The target was inositol monophosphatase from Paenibacillus, in a sequence that may represent one domain of the protein. Its binding site was formed mainly by helices, with a neighboring loop and strand completing the surface.

Target sequence: MDQNDDYQYWVVQLGQLYYAGGLGRTSQIEDSFSYEFVSNESLAFPFILDVAATHIAESCGGTVLSRHATLREYSVLSDQNSNYIKSEKEFHAEQLHEIIKTLTTTK

Starting minibinder, 73 residues long: SANFKPGEKLTKKQVKVFRRLEKLLKKLIKSRKDKKKSEKLRKAVNKIVIKHGVDPHLVEYLYLEYFEEAENN

All structures and outcomes here were computed, by comparing predicted complexes, and none was measured.

At the start, the binder's third helix lay between two nonpolar patches of the target, one around Ile48 and Leu49 and the other around Leu96, Ile99 and Leu103. The binder's second helix bordered the former, while its opening loop and first helix met the latter. Each step made a pair of changes to the best design so far, and these were carried forward only if they improved on it.

The first step put tyrosine in place of Arg19, in the first helix, and phenylalanine in place of Val49, in the second. In this variant, the binder's predicted hold on the target was far weaker. Arg19 had hydrogen-bonded to target Thr106 and the backbone of Leu103, whereas tyrosine merely rested against Leu103 and Lys107. The phenylalanine reached beyond target Val51 to Ala52 and His55, but binder His57 lost its hydrogen bond to His55. Either lost bonding or crowding could have been responsible.

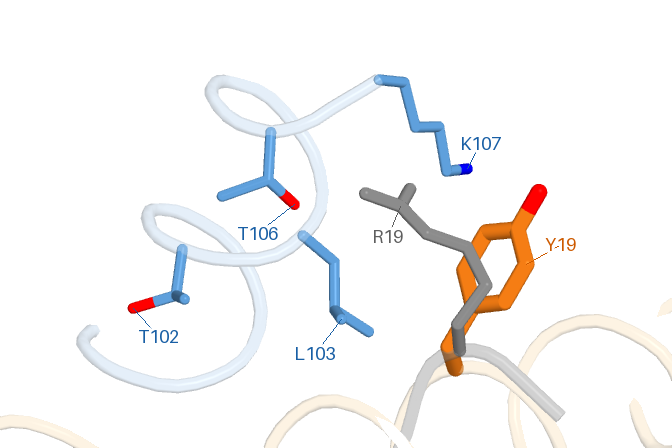
Tyrosine (orange) in place of Arg19 (gray), with target Thr102, Leu103, Thr106 and Lys107 in blue. Only one of the repeated predictions is pictured each time, with dashes for its possible hydrogen bonds; the description keeps to bonds found in a majority of the models.

Glutamine in place of Lys35, in the second helix, with tryptophan in place of Phe67, in the third, was likely an improvement. Glutamine exchanged a salt bridge to target Asp6 for a hydrogen bond. Tryptophan met the same target residues as phenylalanine, Tyr7 and Ile48, and its larger ring system may have covered them better. Neither change could be credited alone, and both were carried forward.

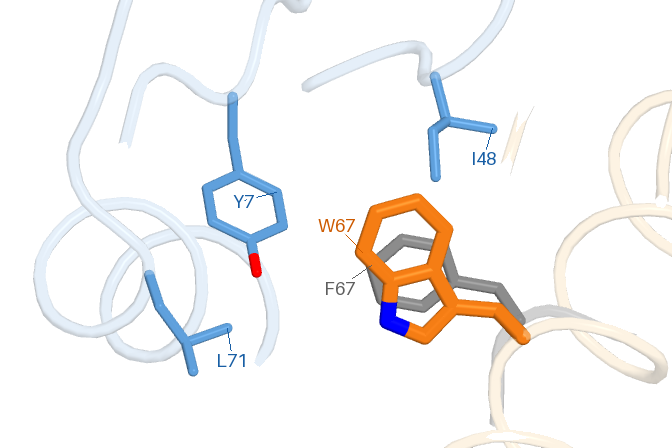
Tryptophan in place of Phe67, with target Tyr7, Ile48 and Leu71.

The mutant with aspartate in place of both Glu22, in the first helix, and Glu60, in the third, was expected to bind far less avidly than the best design so far. Each side chain kept its charge but became one carbon shorter. Asp22 still touched target Leu103. Asp60 preserved the hydrogen bonds to the backbone of target Ile48 and Leu49 but no longer nestled against Phe47 and Ile48, suggesting that length mattered as well as charge.

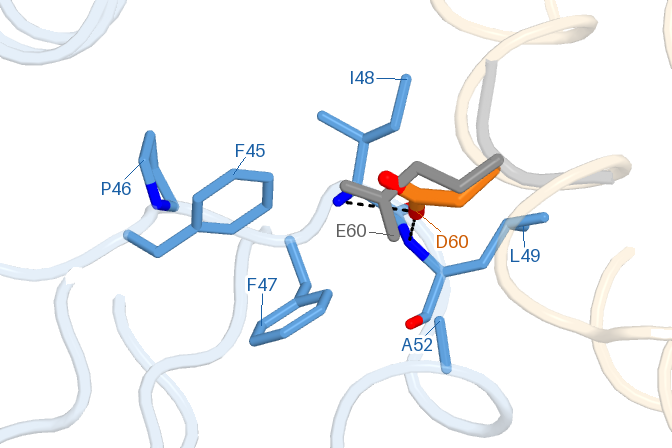
Aspartate in place of Glu60, with target Phe47, Ile48, Leu49 and Ala52.

Histidine in place of Val15, in the first helix, with arginine in place of Tyr61, in the third, was likely very detrimental to binding. Val15 had only grazed the target, while Tyr61 had hydrogen-bonded to target Glu88 and lain against Lys89, His92 and Leu96. A positive charge might have suited that partly nonpolar setting poorly, but the variant could not be placed reliably, so its contacts offered no explanation.

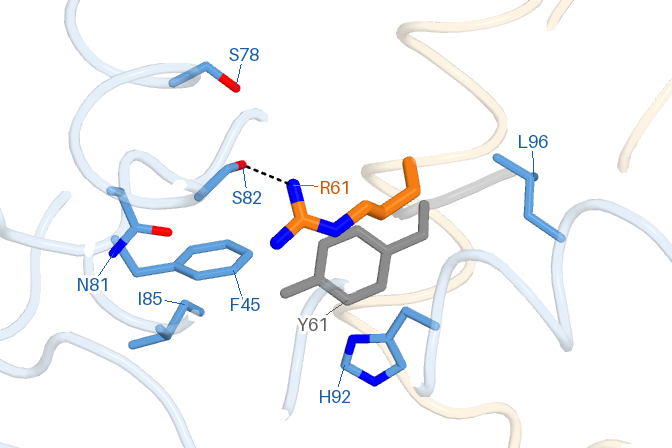
Arginine in place of Tyr61, with target Phe45, Ile85, His92 and Leu96.

With alanine in place of Tyr61 and lysine in place of Glu65, both in the third helix, the binder's computed hold was about unchanged. Alanine still touched target His92 and Leu96. Lysine found no steady partner, giving up glutamate's salt bridge to target Lys89 and its contact with Ile100. Neither the aromatic ring nor that salt bridge therefore seemed essential, but without a gain the changes were not kept.

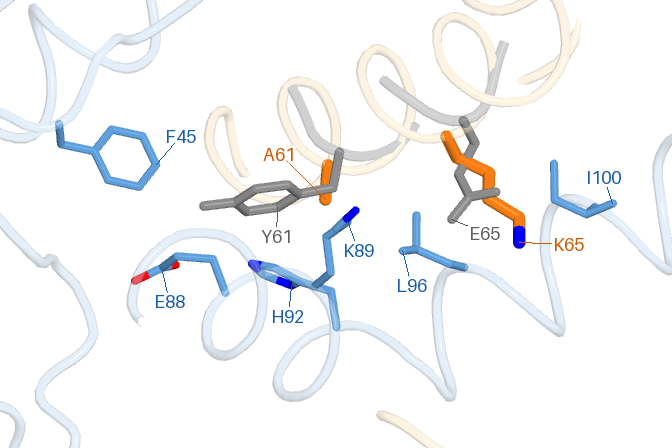
Alanine in place of Tyr61 and lysine in place of Glu65, with target Lys89, His92, Leu96 and Ile100.

Proline in place of Leu10, in the opening loop, together with aspartate in place of Glu60, was likely a large setback. Leucine had lain against target Ile99 and Thr102, but proline only brushed Thr102. Asp60 scarcely reached the target loop from Phe47 to Leu49 and lost the hydrogen bonds to its backbone. Contact thus thinned at both nonpolar patches.

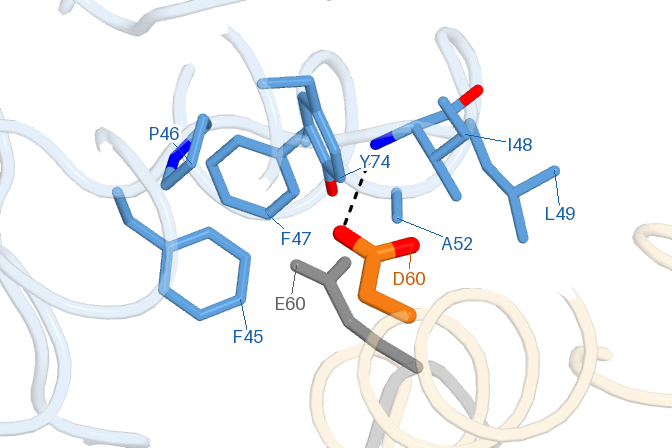
Aspartate in place of Glu60, with target Phe47, Ile48, Leu49 and Tyr74.

The next step paired isoleucine in place of Val15 with aspartate in place of Glu60. This mutant was predicted to bind much less avidly than the best design so far. The larger isoleucine settled against target Thr102, but Asp60 kept only a contact with target Ile48, without the backbone hydrogen bonds. Binder His57 also let go of target His55. The recurring losses pointed toward the shorter acid, although it had not been tested alone.

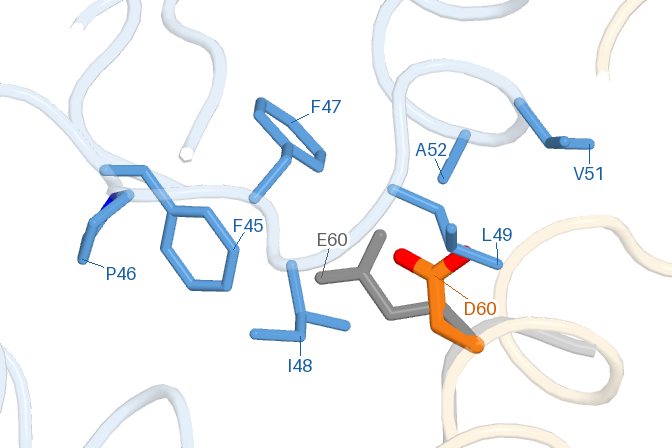
Aspartate in place of Glu60, with target Phe47, Ile48, Leu49 and Val51.

Glutamine in place of Arg42, in the second helix, with glycine in place of Glu68, in the third, was likely very harmful to binding. Arginine had hydrogen-bonded to target Gln8 and leaned on Trp10, a surface that glutamine hardly reached. Glycine removed a salt bridge to target Lys89 and, being flexible, might also have loosened the helix. Either change could have accounted for the decline.

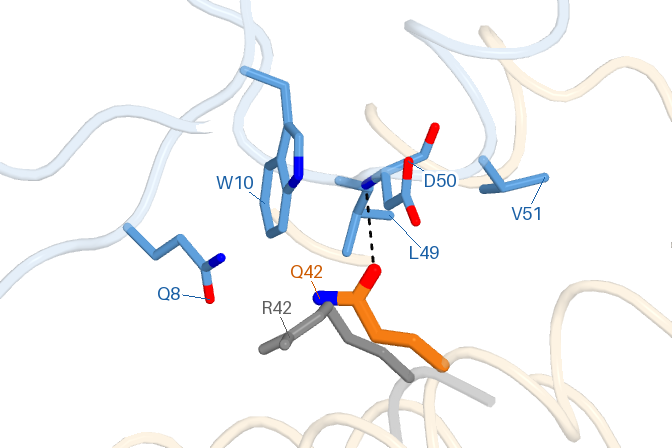
Glutamine in place of Arg42, with target Gln8, Trp10 and Asp50.

In the variant with glutamine in place of Glu22 and glutamate in place of Asn46, the binder's modelled hold was weaker. Gln22 stayed against target Leu103. In the second helix, Asn46 had hydrogen-bonded to target Asp50 and touched Val51, whereas glutamate touched Leu49 and bonded to the backbone of Asp50 and Val51. Binder Val49 and Pro56 lost contact with Val51, and bringing a negative charge near Asp50 may have added to the cost.

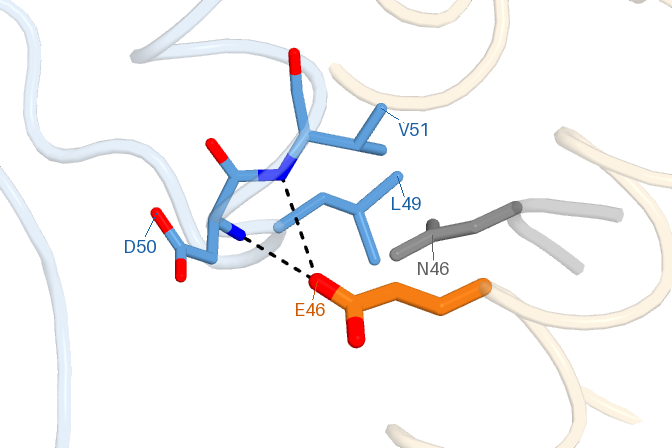
Glutamate in place of Asn46, with target Leu49, Asp50 and Val51.

Leucine in place of Glu8, in the opening loop, with aspartate in place of Tyr63, in the third helix, was likely a severe setback. Glu8 had only skimmed target Glu98, but Tyr63 had covered target Ile48 and Leu49. No dependable arrangement emerged for the variant, so the cause remained uncertain, though a small charged group is generally a poor cover for nonpolar side chains.

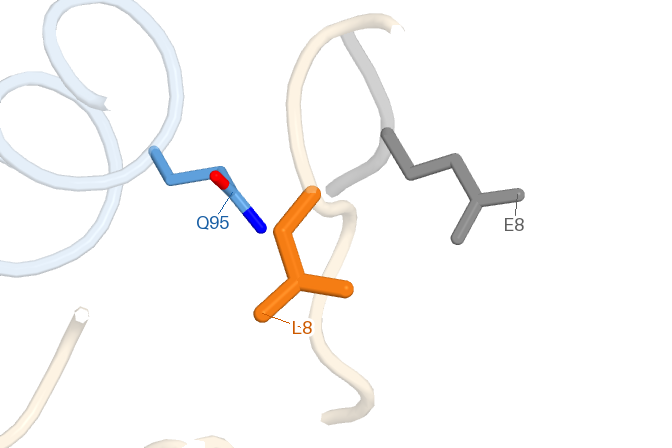
Leucine in place of Glu8, with target Gln95, shown with the variant laid onto the earlier design's pose.

The mutant with isoleucine in place of Arg42 and tryptophan in place of Glu71, near the end of the third helix, was expected to bind far less avidly. Tryptophan reached target Leu71, where glutamate had lacked a steady partner. Isoleucine, however, lost arginine's contacts with target Gln8 and Trp10 and only brushed Ile48 and Leu49. As with glutamine, a shorter, uncharged side chain seemed unable to do arginine's work.

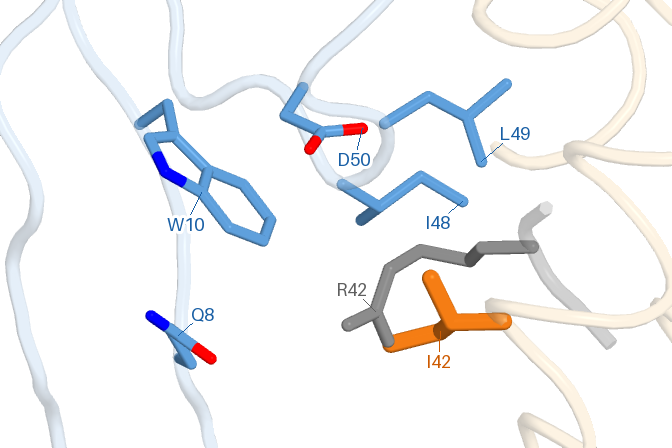
Isoleucine in place of Arg42, with target Gln8, Trp10, Ile48 and Leu49.

Proline in place of Phe4, in the opening loop, with glutamine in place of Glu65, was likely beneficial for binding relative to the best design so far. Proline stayed against target Gln95 and Ile99, though it lost contact with Glu98 and a backbone hydrogen bond to Gln95. Glutamine kept the contact with target Ile100 but not the salt bridge to Lys89. These contacts did not explain the gain, though proline may have stiffened the loop, and binder Lys9 no longer sat near the like charge of target Lys101. Both changes were carried forward.

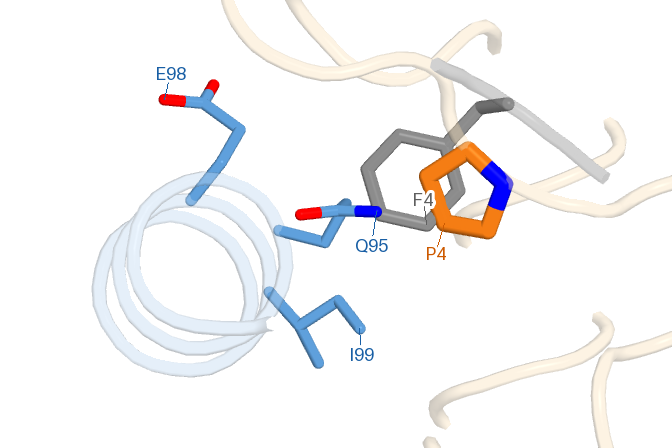
Proline in place of Phe4, with target Gln95, Glu98 and Ile99.

With leucine in place of Pro4 and glutamine in place of Pro56, the binder's predicted hold was far weaker. Pro4 had touched target Gln95 and Ile99, while Pro56, early in the third helix, had fitted against target Val51, Ala52 and His55. Both changes exchanged a rigid ring for a flexible side chain, which may have mattered, but the new complex was too uncertain to interpret.

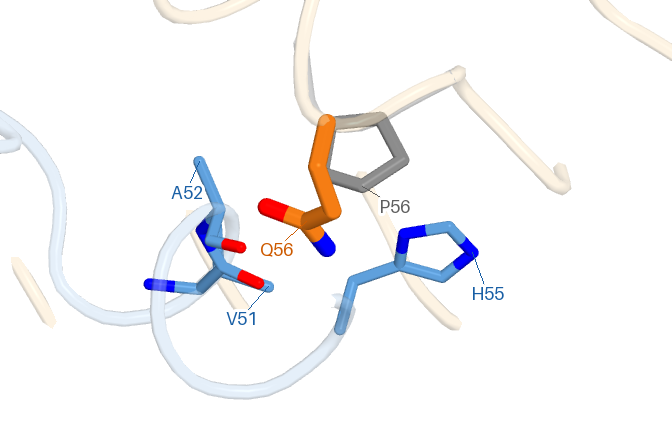
Glutamine in place of Pro56, with target Val51, Ala52 and His55, shown with the variant laid onto the earlier design's pose.

Histidine in place of Leu10, with tyrosine in place of Glu22, was likely a major setback. Tyrosine touched target Leu103, as glutamate had. Leucine had spanned target Glu98, Ile99 and Thr102, but histidine met only Glu98, and the backbone of binder Gly7 lost its hydrogen bond to target Glu94. Since proline at position 10 had also lost Ile99, leucine's nonpolar reach plausibly helped anchor the loop.

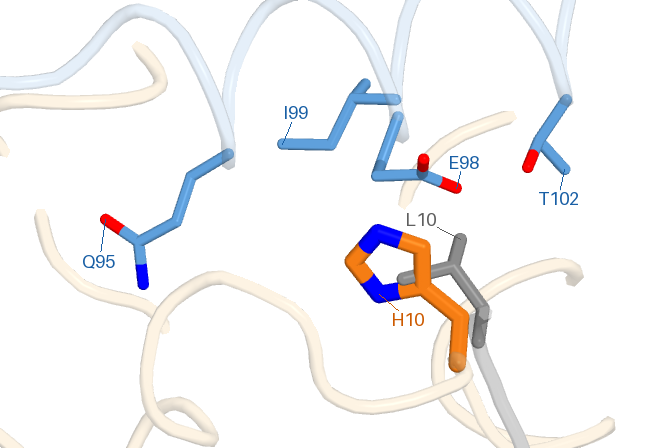
Histidine in place of Leu10, with target Gln95, Glu98, Ile99 and Thr102.

The mutant with aspartate in place of both Glu60 and Tyr61 was predicted to bind much less avidly than the best design so far. Glu60 had gripped the target backbone at Ile48 and Leu49, and Tyr61 had rested on target Glu88 and His92. The variant had no trustworthy placement, so shortened reach at position 60 and repulsion from Glu88 remained only possibilities.

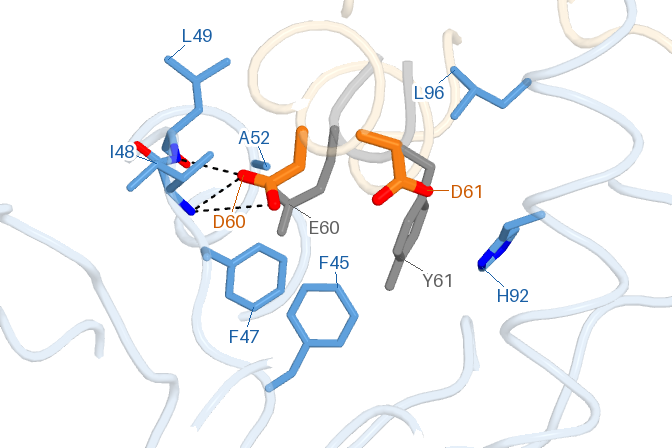
Aspartate in place of both Glu60 and Tyr61, with target Ile48, Leu49, His92 and Leu96.

Tyrosine in place of Arg42, with aspartate in place of His57 in the third helix, was likely strongly detrimental to binding. Arg42 had formed a salt bridge with target Asp50, besides meeting Gln8 and Trp10. His57 had tucked against target Ala52, His55 and Ile56 and hydrogen-bonded to His55. The new contacts could not be established, but tyrosine cannot form that salt bridge, and aspartate may have been costly to bury.

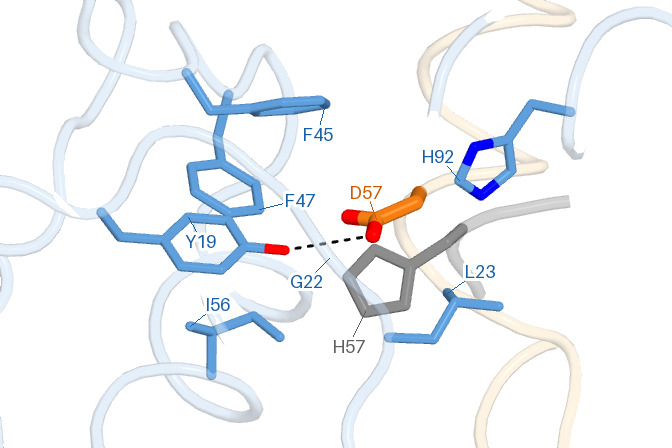
Aspartate in place of His57, with target Leu23, Phe45, Phe47 and Ile56.

The best design overall carried proline in place of Phe4, glutamine in place of both Lys35 and Glu65, and tryptophan in place of Phe67. It was predicted to bind far better than the starting design, and its interface was modelled with confidence.

Final sequence: SANPKPGEKLTKKQVKVFRRLEKLLKKLIKSRKDQKKSEKLRKAVNKIVIKHGVDPHLVEYLYLQYWEEAENN

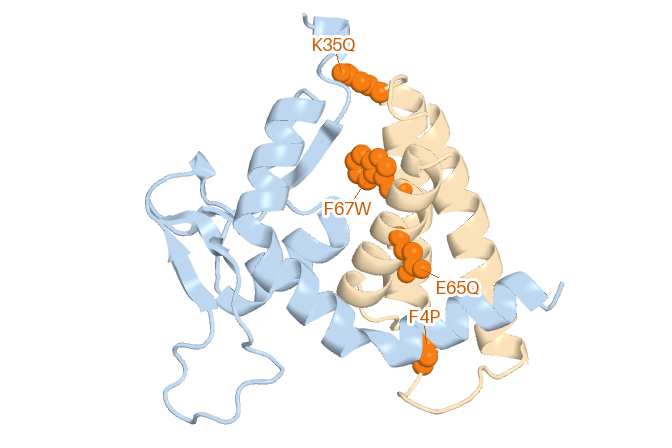
The final complex, with the target pale blue, the binder pale orange and the side chains that differ from the start as orange spheres.

The predictions favored a binder whose third helix carried the interface. Its nonpolar Leu58 and Leu62 covered target Leu96 and Ile99, and its aromatic Tyr63 and Trp67 covered target Ile48. Compact Pro56 and hydrogen-bonding His57 fitted beside target His55, while Glu60 was long enough both to lie against the target loop and to bond to its backbone. Around that helix, the predictions favored nonpolar Leu10 against target Ile99, neutral Asn46 beside target Asp50, and long, hydrogen-bonding arginines at binder positions 19 and 42. Proline at 4 and glutamines at 35 and 65 belonged to favorable pairs, so not every salt bridge needed preserving.

The predictions disfavored variants that shortened Glu60, replaced Arg42 or Leu10, or put a charge at binder positions 46, 57, 61 or 63. Because every change came with a partner, the firmest guidance was that which recurred: keep glutamate at 60 and arginine at 42.